A binder for the cytoplasmic alpha-amylase of Streptococcus faces a mixed chemical problem. The site spans strands and loops where oily side chains lie among charged and polar ones, and covering it means displacing water from both kinds. Every structure and binding outcome described here is computed, and none is measured.

Target sequence: MAYGEQNDYFDDANCIGWVRSGAENQSPIAVLISNDQENSKSMFVGQEWANQTFVDLLENHQGQVTIDEEGYGQFPVSAASVSVWAANTI

Starting design, a 93-residue minibinder: RRRPYRLLFAVMNPDVDIAIEQDEDGRARGVYIDADGEVTISDDADGIDLDDIFDDDVLAEIEAAAEAEDREIRIRTDKNGDRVAYLVFPEPD

Backbone model:
Amino acid sequence: MAYGEQNDYFDDANCIGWVRSGAENQSPIAVLISNDQENSKSMFVGQEWANQTFVDLLENHQGQVTIDEEGYGQFPVSAASVSVWAANTI
Amino acid sequence: RRRPYRLLFAVMNPDVDIAIEQDEDGRARGVYIDADGEVTISDDADGIDLDDIFDDDVLAEIEAAAEAEDREIRIRTDKNGDRVAYLVFPEPD
């Protein structure tokens, strides 16, 4: 995923997300917003992040997301909440 | 200044600015990521000026959504031309 690009996941009016690639050697940022219900989305952060863990910088959701070998994370979000996921080394 | 609603929003650019406005017992938090990728978490969203982010038409829309209890997630353009997503919750009674 090229530097500064954004992948949009606006397919559900009740839960949207996006992934923004970071600058060189910087973590991508995966954002999720959900209205009335908890939800999750599979979002692509890049294969270079495979097997690394992502955490919610806002701590609105506990737990970690491990990026699979294809570069996807299964990112959750709590009801009526926002989560901002980044690699656990930040 | 307190608002009669809680606002969640995120600006889609290199600097992510997320604020949750809450009642007198709540604190708002923002996540800021600069161009070098440095993350700053602010726990005082009172320093966030919504007039710097949203134009008057969008601010009026946010207030109308709060009054209608409309919790649809909306994507709009901020004053810098960047996309912004927001979600409004009215204050509990």

Each trial edits the best design so far and is compared with it. Edits always name binder residues.

Trial 1 makes F89I in the binder's sixth strand, where the phenylalanine rests against target N35 and A80. In the computational model, does this edit tighten or loosen the complex?

Result: It tightens the modelled complex, and F89I is carried forward. I89 keeps the contact with target A80 but leaves N35, while binder R29 gains a salt bridge to target E59. A smaller hydrophobic side chain may fit this spot more easily.

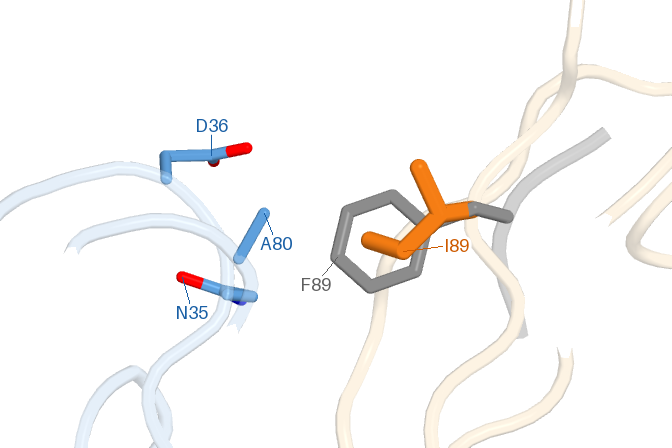
F89I near target N35, D36 and A80, with the old side chain gray, the new one orange and target residues blue. In every panel, a dashed line is a polar contact in that particular model; the text counts only contacts that most of the models share.

Trial 2 pairs two loop edits, P14D and I73E. P14 has a backbone hydrogen bond to target R20, and I73 nestles among target N14, I16, I33, S34 and N35. Would you expect the pair to help the binder engage?

Result: No, it should hinder engagement severely. D14 only grazes target R20. E73 hydrogen-bonds to the backbone of target N35 and still meets I16, but loses N14, I33 and S34. Partly burying a charge is probably costly, though losing the rigid proline may also matter.

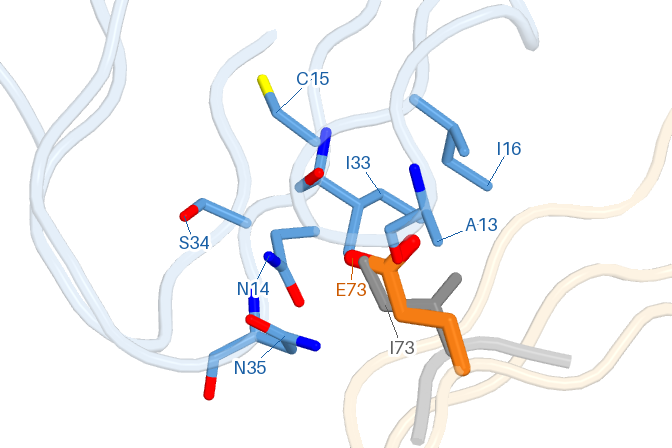
I73E among target N14, I16, I33, S34 and N35.

Trial 3 combines L8F and L87M. L8, in the first strand, touches target S81, and L87, in the sixth, touches target I33 and N35. True or false: these edits would boost predicted affinity?

Result: False; predicted affinity stays about level, and neither is adopted. F8 adds target V82 and M87 adds target S34, A80 and S81, while binder R29 loses its salt bridge. Touching more residues need not mean fitting better.

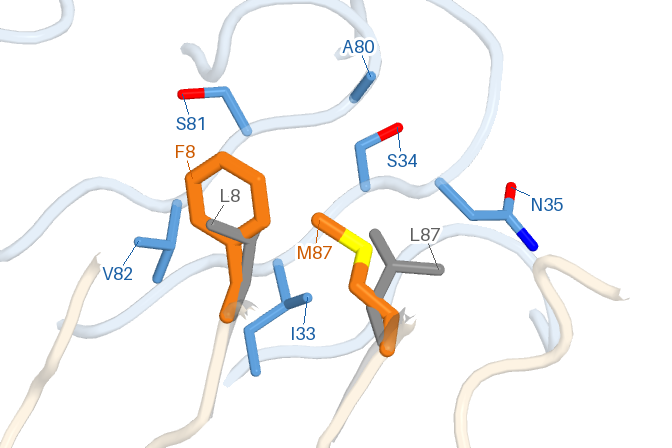
L87M and L8F beside target I33, S34, N35, A80, S81 and V82.

Trial 4 makes M12I, D17T, D36N and L87I. In the binder's loops, M12 lies against target F10 and W18, and D36 has a backbone hydrogen bond to target Q26. Second-strand D17 forms a salt bridge with target R20, and L87 meets target I33 and N35. Would you keep this variant or drop it?

Result: Either way; predicted binding hardly shifts, so the best design so far stands. I12, N36 and I87 retain their predecessors' partners, while T17 hydrogen-bonds to target R20 and touches target I29. Elsewhere, binder I73 loses target I33 and S34, so gains and losses may cancel.

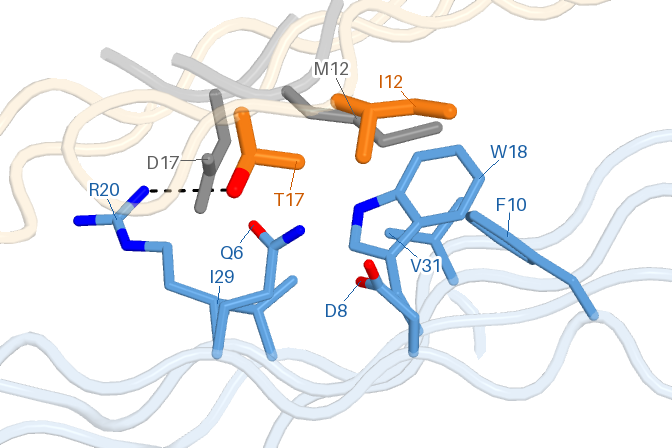
M12I and D17T with target F10, W18, R20 and I29.

Trial 5 brings A35V, D36W, I75M and R83M. Binder loop residues A35 and D36 make backbone hydrogen bonds to target Y3 and Q26, respectively. Fifth-strand I75 sits on target F10 and I16, and sixth-strand R83 forms a salt bridge with target D8. Do the edits tighten or loosen the modelled complex?

Result: They loosen it greatly in the model. The variant cannot be placed reliably on the target, so its contacts are unknown. Removing a charge pair or adding bulk could be responsible, but no edit can be singled out.

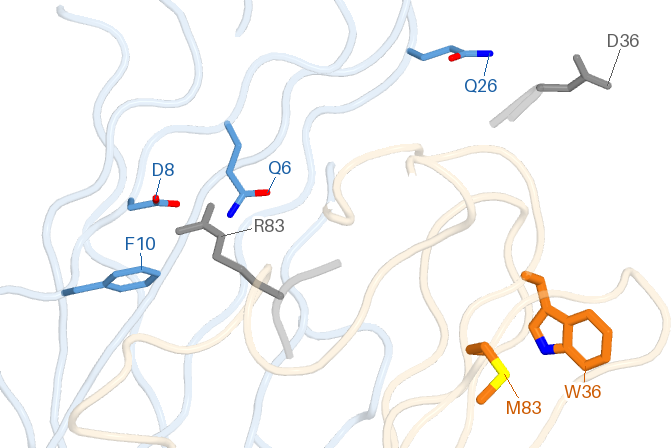
D36W and R83M, with the variant laid onto the earlier design's pose, near target Q6, D8, F10 and Q26.

Trial 6 makes L8I, M12I, D36N and E72P. Binder L8 touches target S81, M12 touches target F10 and W18, and binder D36 bonds to target Q26. Loop residue E72 has no steady partner. Would you expect this set to help engagement?

Result: Yes, it should help, and all four edits are carried forward. I8 reaches target I33, S81 and V82, I12 keeps target W18, N36 keeps the backbone bond, and P72 brushes target N35. Binder R6 gains a hydrogen bond to the backbone of target A80. Isoleucine suits strands and proline can stiffen loops, so either might contribute.

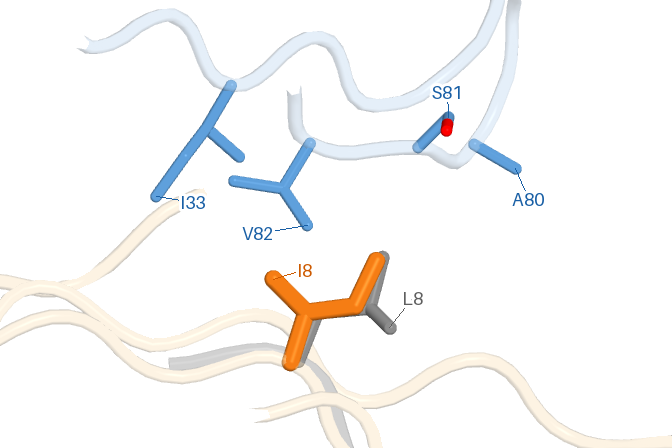
L8I beside target I33, A80, S81 and V82.

Trial 7 pairs D17A with L87Q. D17 holds its salt bridge to target R20, and L87 now lies against target I33, N35 and A80. True or false: the pair would raise computed affinity?

Result: False; computed affinity falls sharply. A17 has no lasting contact, and Q87 retains only target N35. Both the lost charge pair and a polar amide in place of leucine are plausible causes.

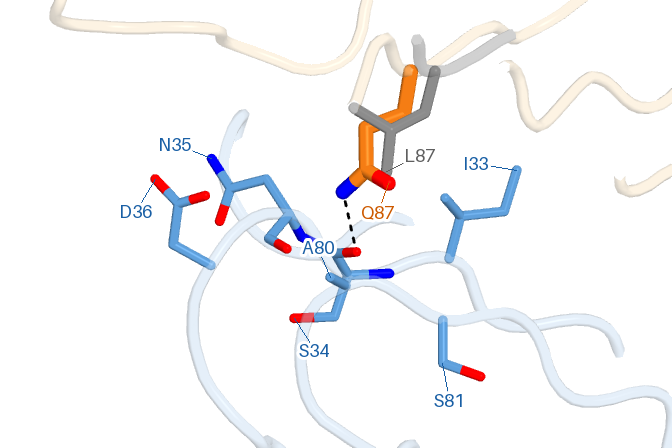
L87Q near target I33, N35 and A80.

Trial 8 makes D15N, E21Y, G37Q and I73F. Loop residue D15 has a backbone hydrogen bond to target R20, second-strand E21 hydrogen-bonds to target N60, and fourth-strand G37 skims target R20 and Q26. I73 occupies its niche around target I16 and I33. Does the modelled complex tighten or loosen?

Result: It loosens markedly in the model. N15 and Y21 lose those hydrogen bonds, although Q37 bonds to the backbone of target R20 and S21. F73 keeps target I16 and I33 but loses N14, S34 and N35. The ring may be the wrong shape, though the accompanying edits cloud that reading.

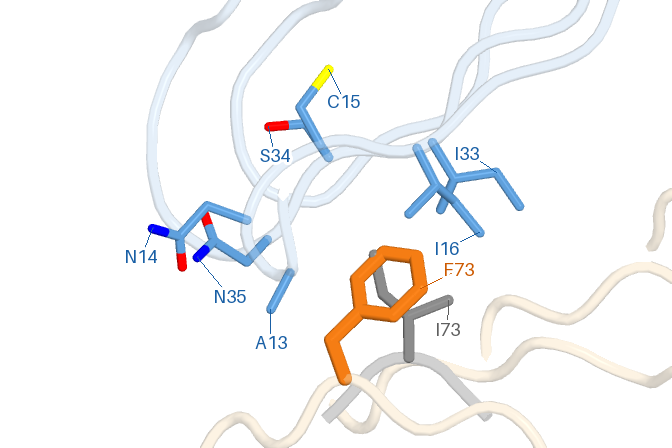
I73F among target N14, I16, I33, S34 and N35.

Trial 9 combines I8H, I12L, R29I and N36S. I8 touches target I33, S81 and V82, I12 touches target W18, and N36 bonds to target Q26. Third-strand R29 hydrogen-bonds to the backbone of target L58 and pairs with target E59. Would you keep the variant or drop it?

Result: Drop it; predicted binding suffers badly. L12 and S36 keep their partners, but binder I29 only grazes target L58. H8 loses target I33 and bonds to the backbone of target A80, which binder R6 releases. The cost probably lies in losing R29's polar contacts, making position 8 more polar, or both.

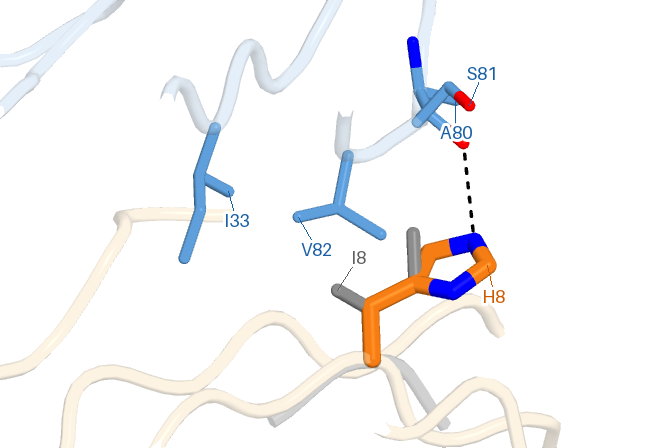
I8H beside target I33, A80, S81 and V82.

Trial 10 makes E38N in the fourth strand, where the glutamate has no consistent contact with the target. Would you expect it to help engagement?

Result: No, predicted engagement seems unaffected, and the edit is left behind. N38 just brushes target Q26, suggesting that the position is too peripheral for this change to matter.

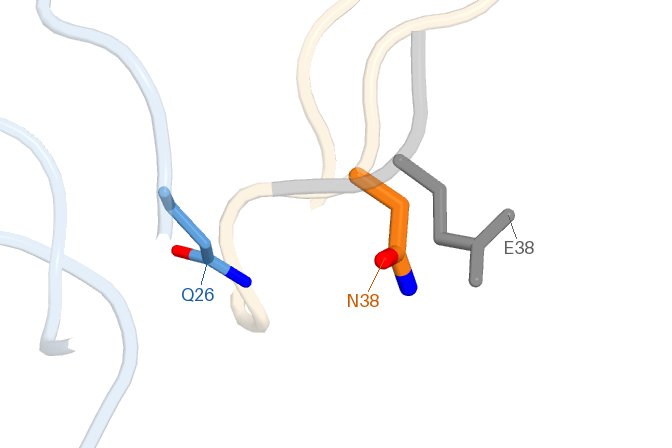
E38N near target Q26.

Trial 11 makes I41V, also in the fourth strand, where the isoleucine lightly touches target L57. True or false: the edit would boost predicted affinity?

Result: False; predicted affinity stays about level, and I41 remains. V41 settles against target L57, and binder A35 gains a backbone hydrogen bond to target Y3. These similar branched side chains appear interchangeable here.

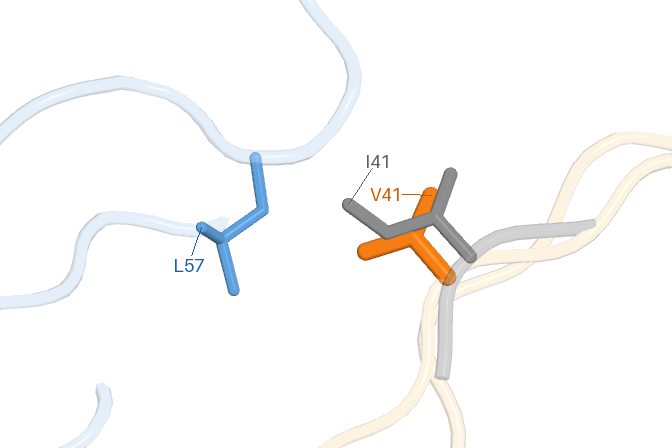
I41V beside target L57.

Trial 12 joins D17T to I41V. D17 pairs with target R20, and I41 skims target L57. Would you keep this variant or drop it?

Result: Keep it; predicted binding improves, and both edits are carried forward. T17 trades the salt bridge for a hydrogen bond to target R20 and a contact with target I29. Binder I33 gains a backbone hydrogen bond to target R20, while V41 only skims target L57.

Because I41V alone changes little, threonine is the likelier contributor, offering a hydroxyl to the arginine and a methyl to the isoleucine. Yet the trial 4 set includes D17T and brings no gain, so context seems to matter.

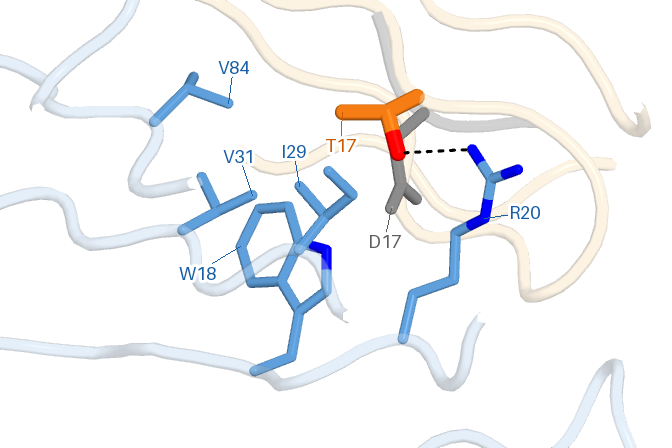
D17T among target W18, R20, I29, V31 and V84.

Trial 13 makes A10F, E21V, A35Q and V41L. First-strand A10 lies against target W18, and E21 bonds to target N60 and touches V82. A35 grazes target R20 and Q26, and V41 grazes target L57. In the model, do these edits tighten or loosen the complex?

Result: They loosen the modelled complex greatly. Binder F10 reaches target W18, V31, I33 and V82, but binder I12 loses target F10 and T17 loses target I29. V21 has no steady partner, and Q35 and L41 make only glancing contact. The new ring may crowd its neighbours, and the lost bond to target N60 may add to the cost.

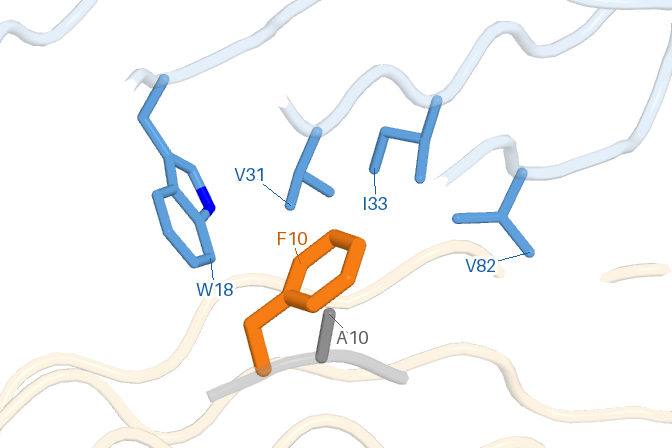
A10F with target W18, V31, I33 and V82.

Trial 14 brings I8A, P14G, G30V and N36D. I8 now rests on target S81 and V82, and third-strand G30 brushes target L58. P14 and N36 make backbone hydrogen bonds to target R20 and Q26, respectively. Would you expect the set to help engagement?

Result: No, it should hinder engagement. A8 keeps only target V82, and binder D36 loses the bond to target Q26, while G14 and V30 retain their predecessors' contacts. Thinner packing at position 8 and a floppier loop at 14 are possible reasons.

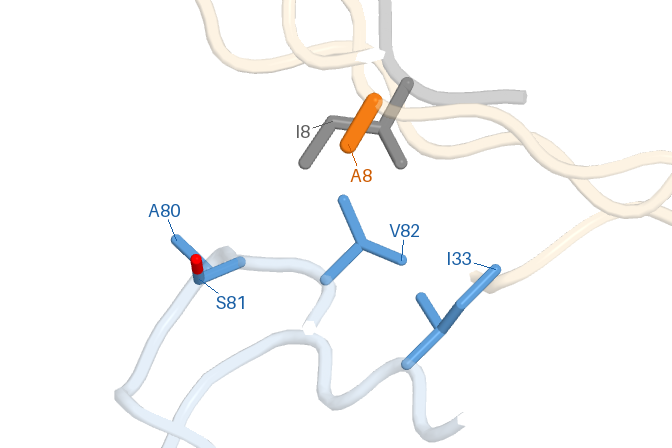
I8A near target I33, A80, S81 and V82.

Trial 15 makes I8L alone, replacing the isoleucine that rests on target S81 and V82. True or false: this would raise computed affinity?

Result: False; computed affinity goes down. L8 touches the same residues, although binder E21 loses target V82. The contacts explain little, but isoleucine's branching near the backbone may suit this strand better. The comparison supports a role for L8I in trial 6.

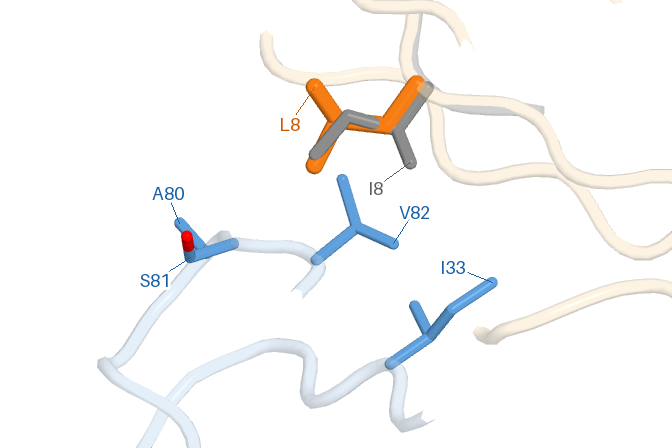
I8L near target I33, A80, S81 and V82.

Trial 16 makes A19D in the second strand, where the alanine lies just within reach of target L58, V82 and V84. Would you keep the variant or drop it?

Result: Drop it; predicted binding suffers heavily. D19 finds no stable partner, T17 loses target R20 and I29, and E21 loses its bond to target N60. A carboxylate facing oily residues probably resists burial and shifts the strand.

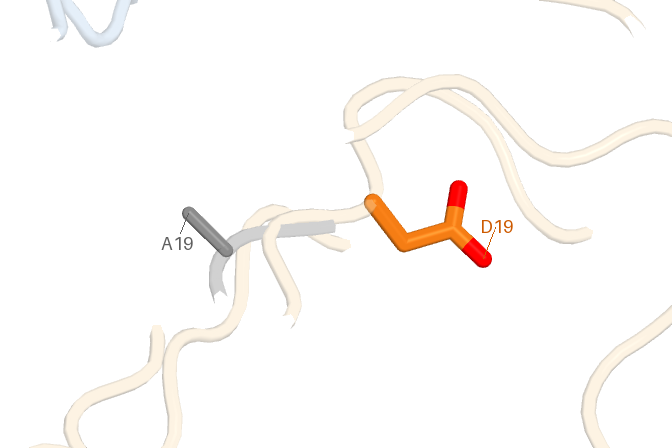
A19D, with the old binder laid onto the new pose.

The best design overall comes from trial 12. It carries L8I, M12I, D17T, D36N, I41V, E72P and F89I, has a confidently modelled interface, and is predicted to bind far better than the start.

Final sequence: RRRPYRLIFAVINPDVTIAIEQDEDGRARGVYIDANGEVTVSDDADGIDLDDIFDDDVLAEIEAAAEAEDRPIRIRTDKNGDRVAYLVIPEPD

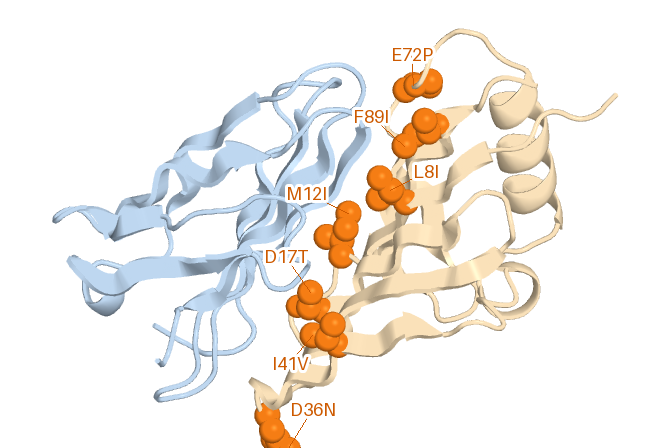
The whole final complex, with the target pale blue, the binder pale orange and side chains that differ from the start as orange spheres.

The predictions favor a center of aliphatic side chains on the binder. I8 meets target S81 and V82, I12 meets target F10 and W18, I73 and I75 gather around target I16, and L87 and I89 cover target A80. Single edits support isoleucine over leucine at 8 and over phenylalanine at 89, while methionine and isoleucine appear tolerated at 87. Binder V31 and V39 extend the oily surface to target L57.

Around that center, the favored design supplies polar partners: T17 for target R20, E21 for target N60, R29 for the backbone of target L58, R71 for target D36 and R83 for target D8. Backbone hydrogen bonds further hold target R20 and Q26.

The clearest thing to avoid is aspartate in place of the small alanine at binder position 19. With less certainty, because those edits come in groups, the predictions also disfavor charge or an aromatic ring at 73, a polar side chain at 87, bulk at 10, and nonpolar replacements at 17, 21, 29 and 83.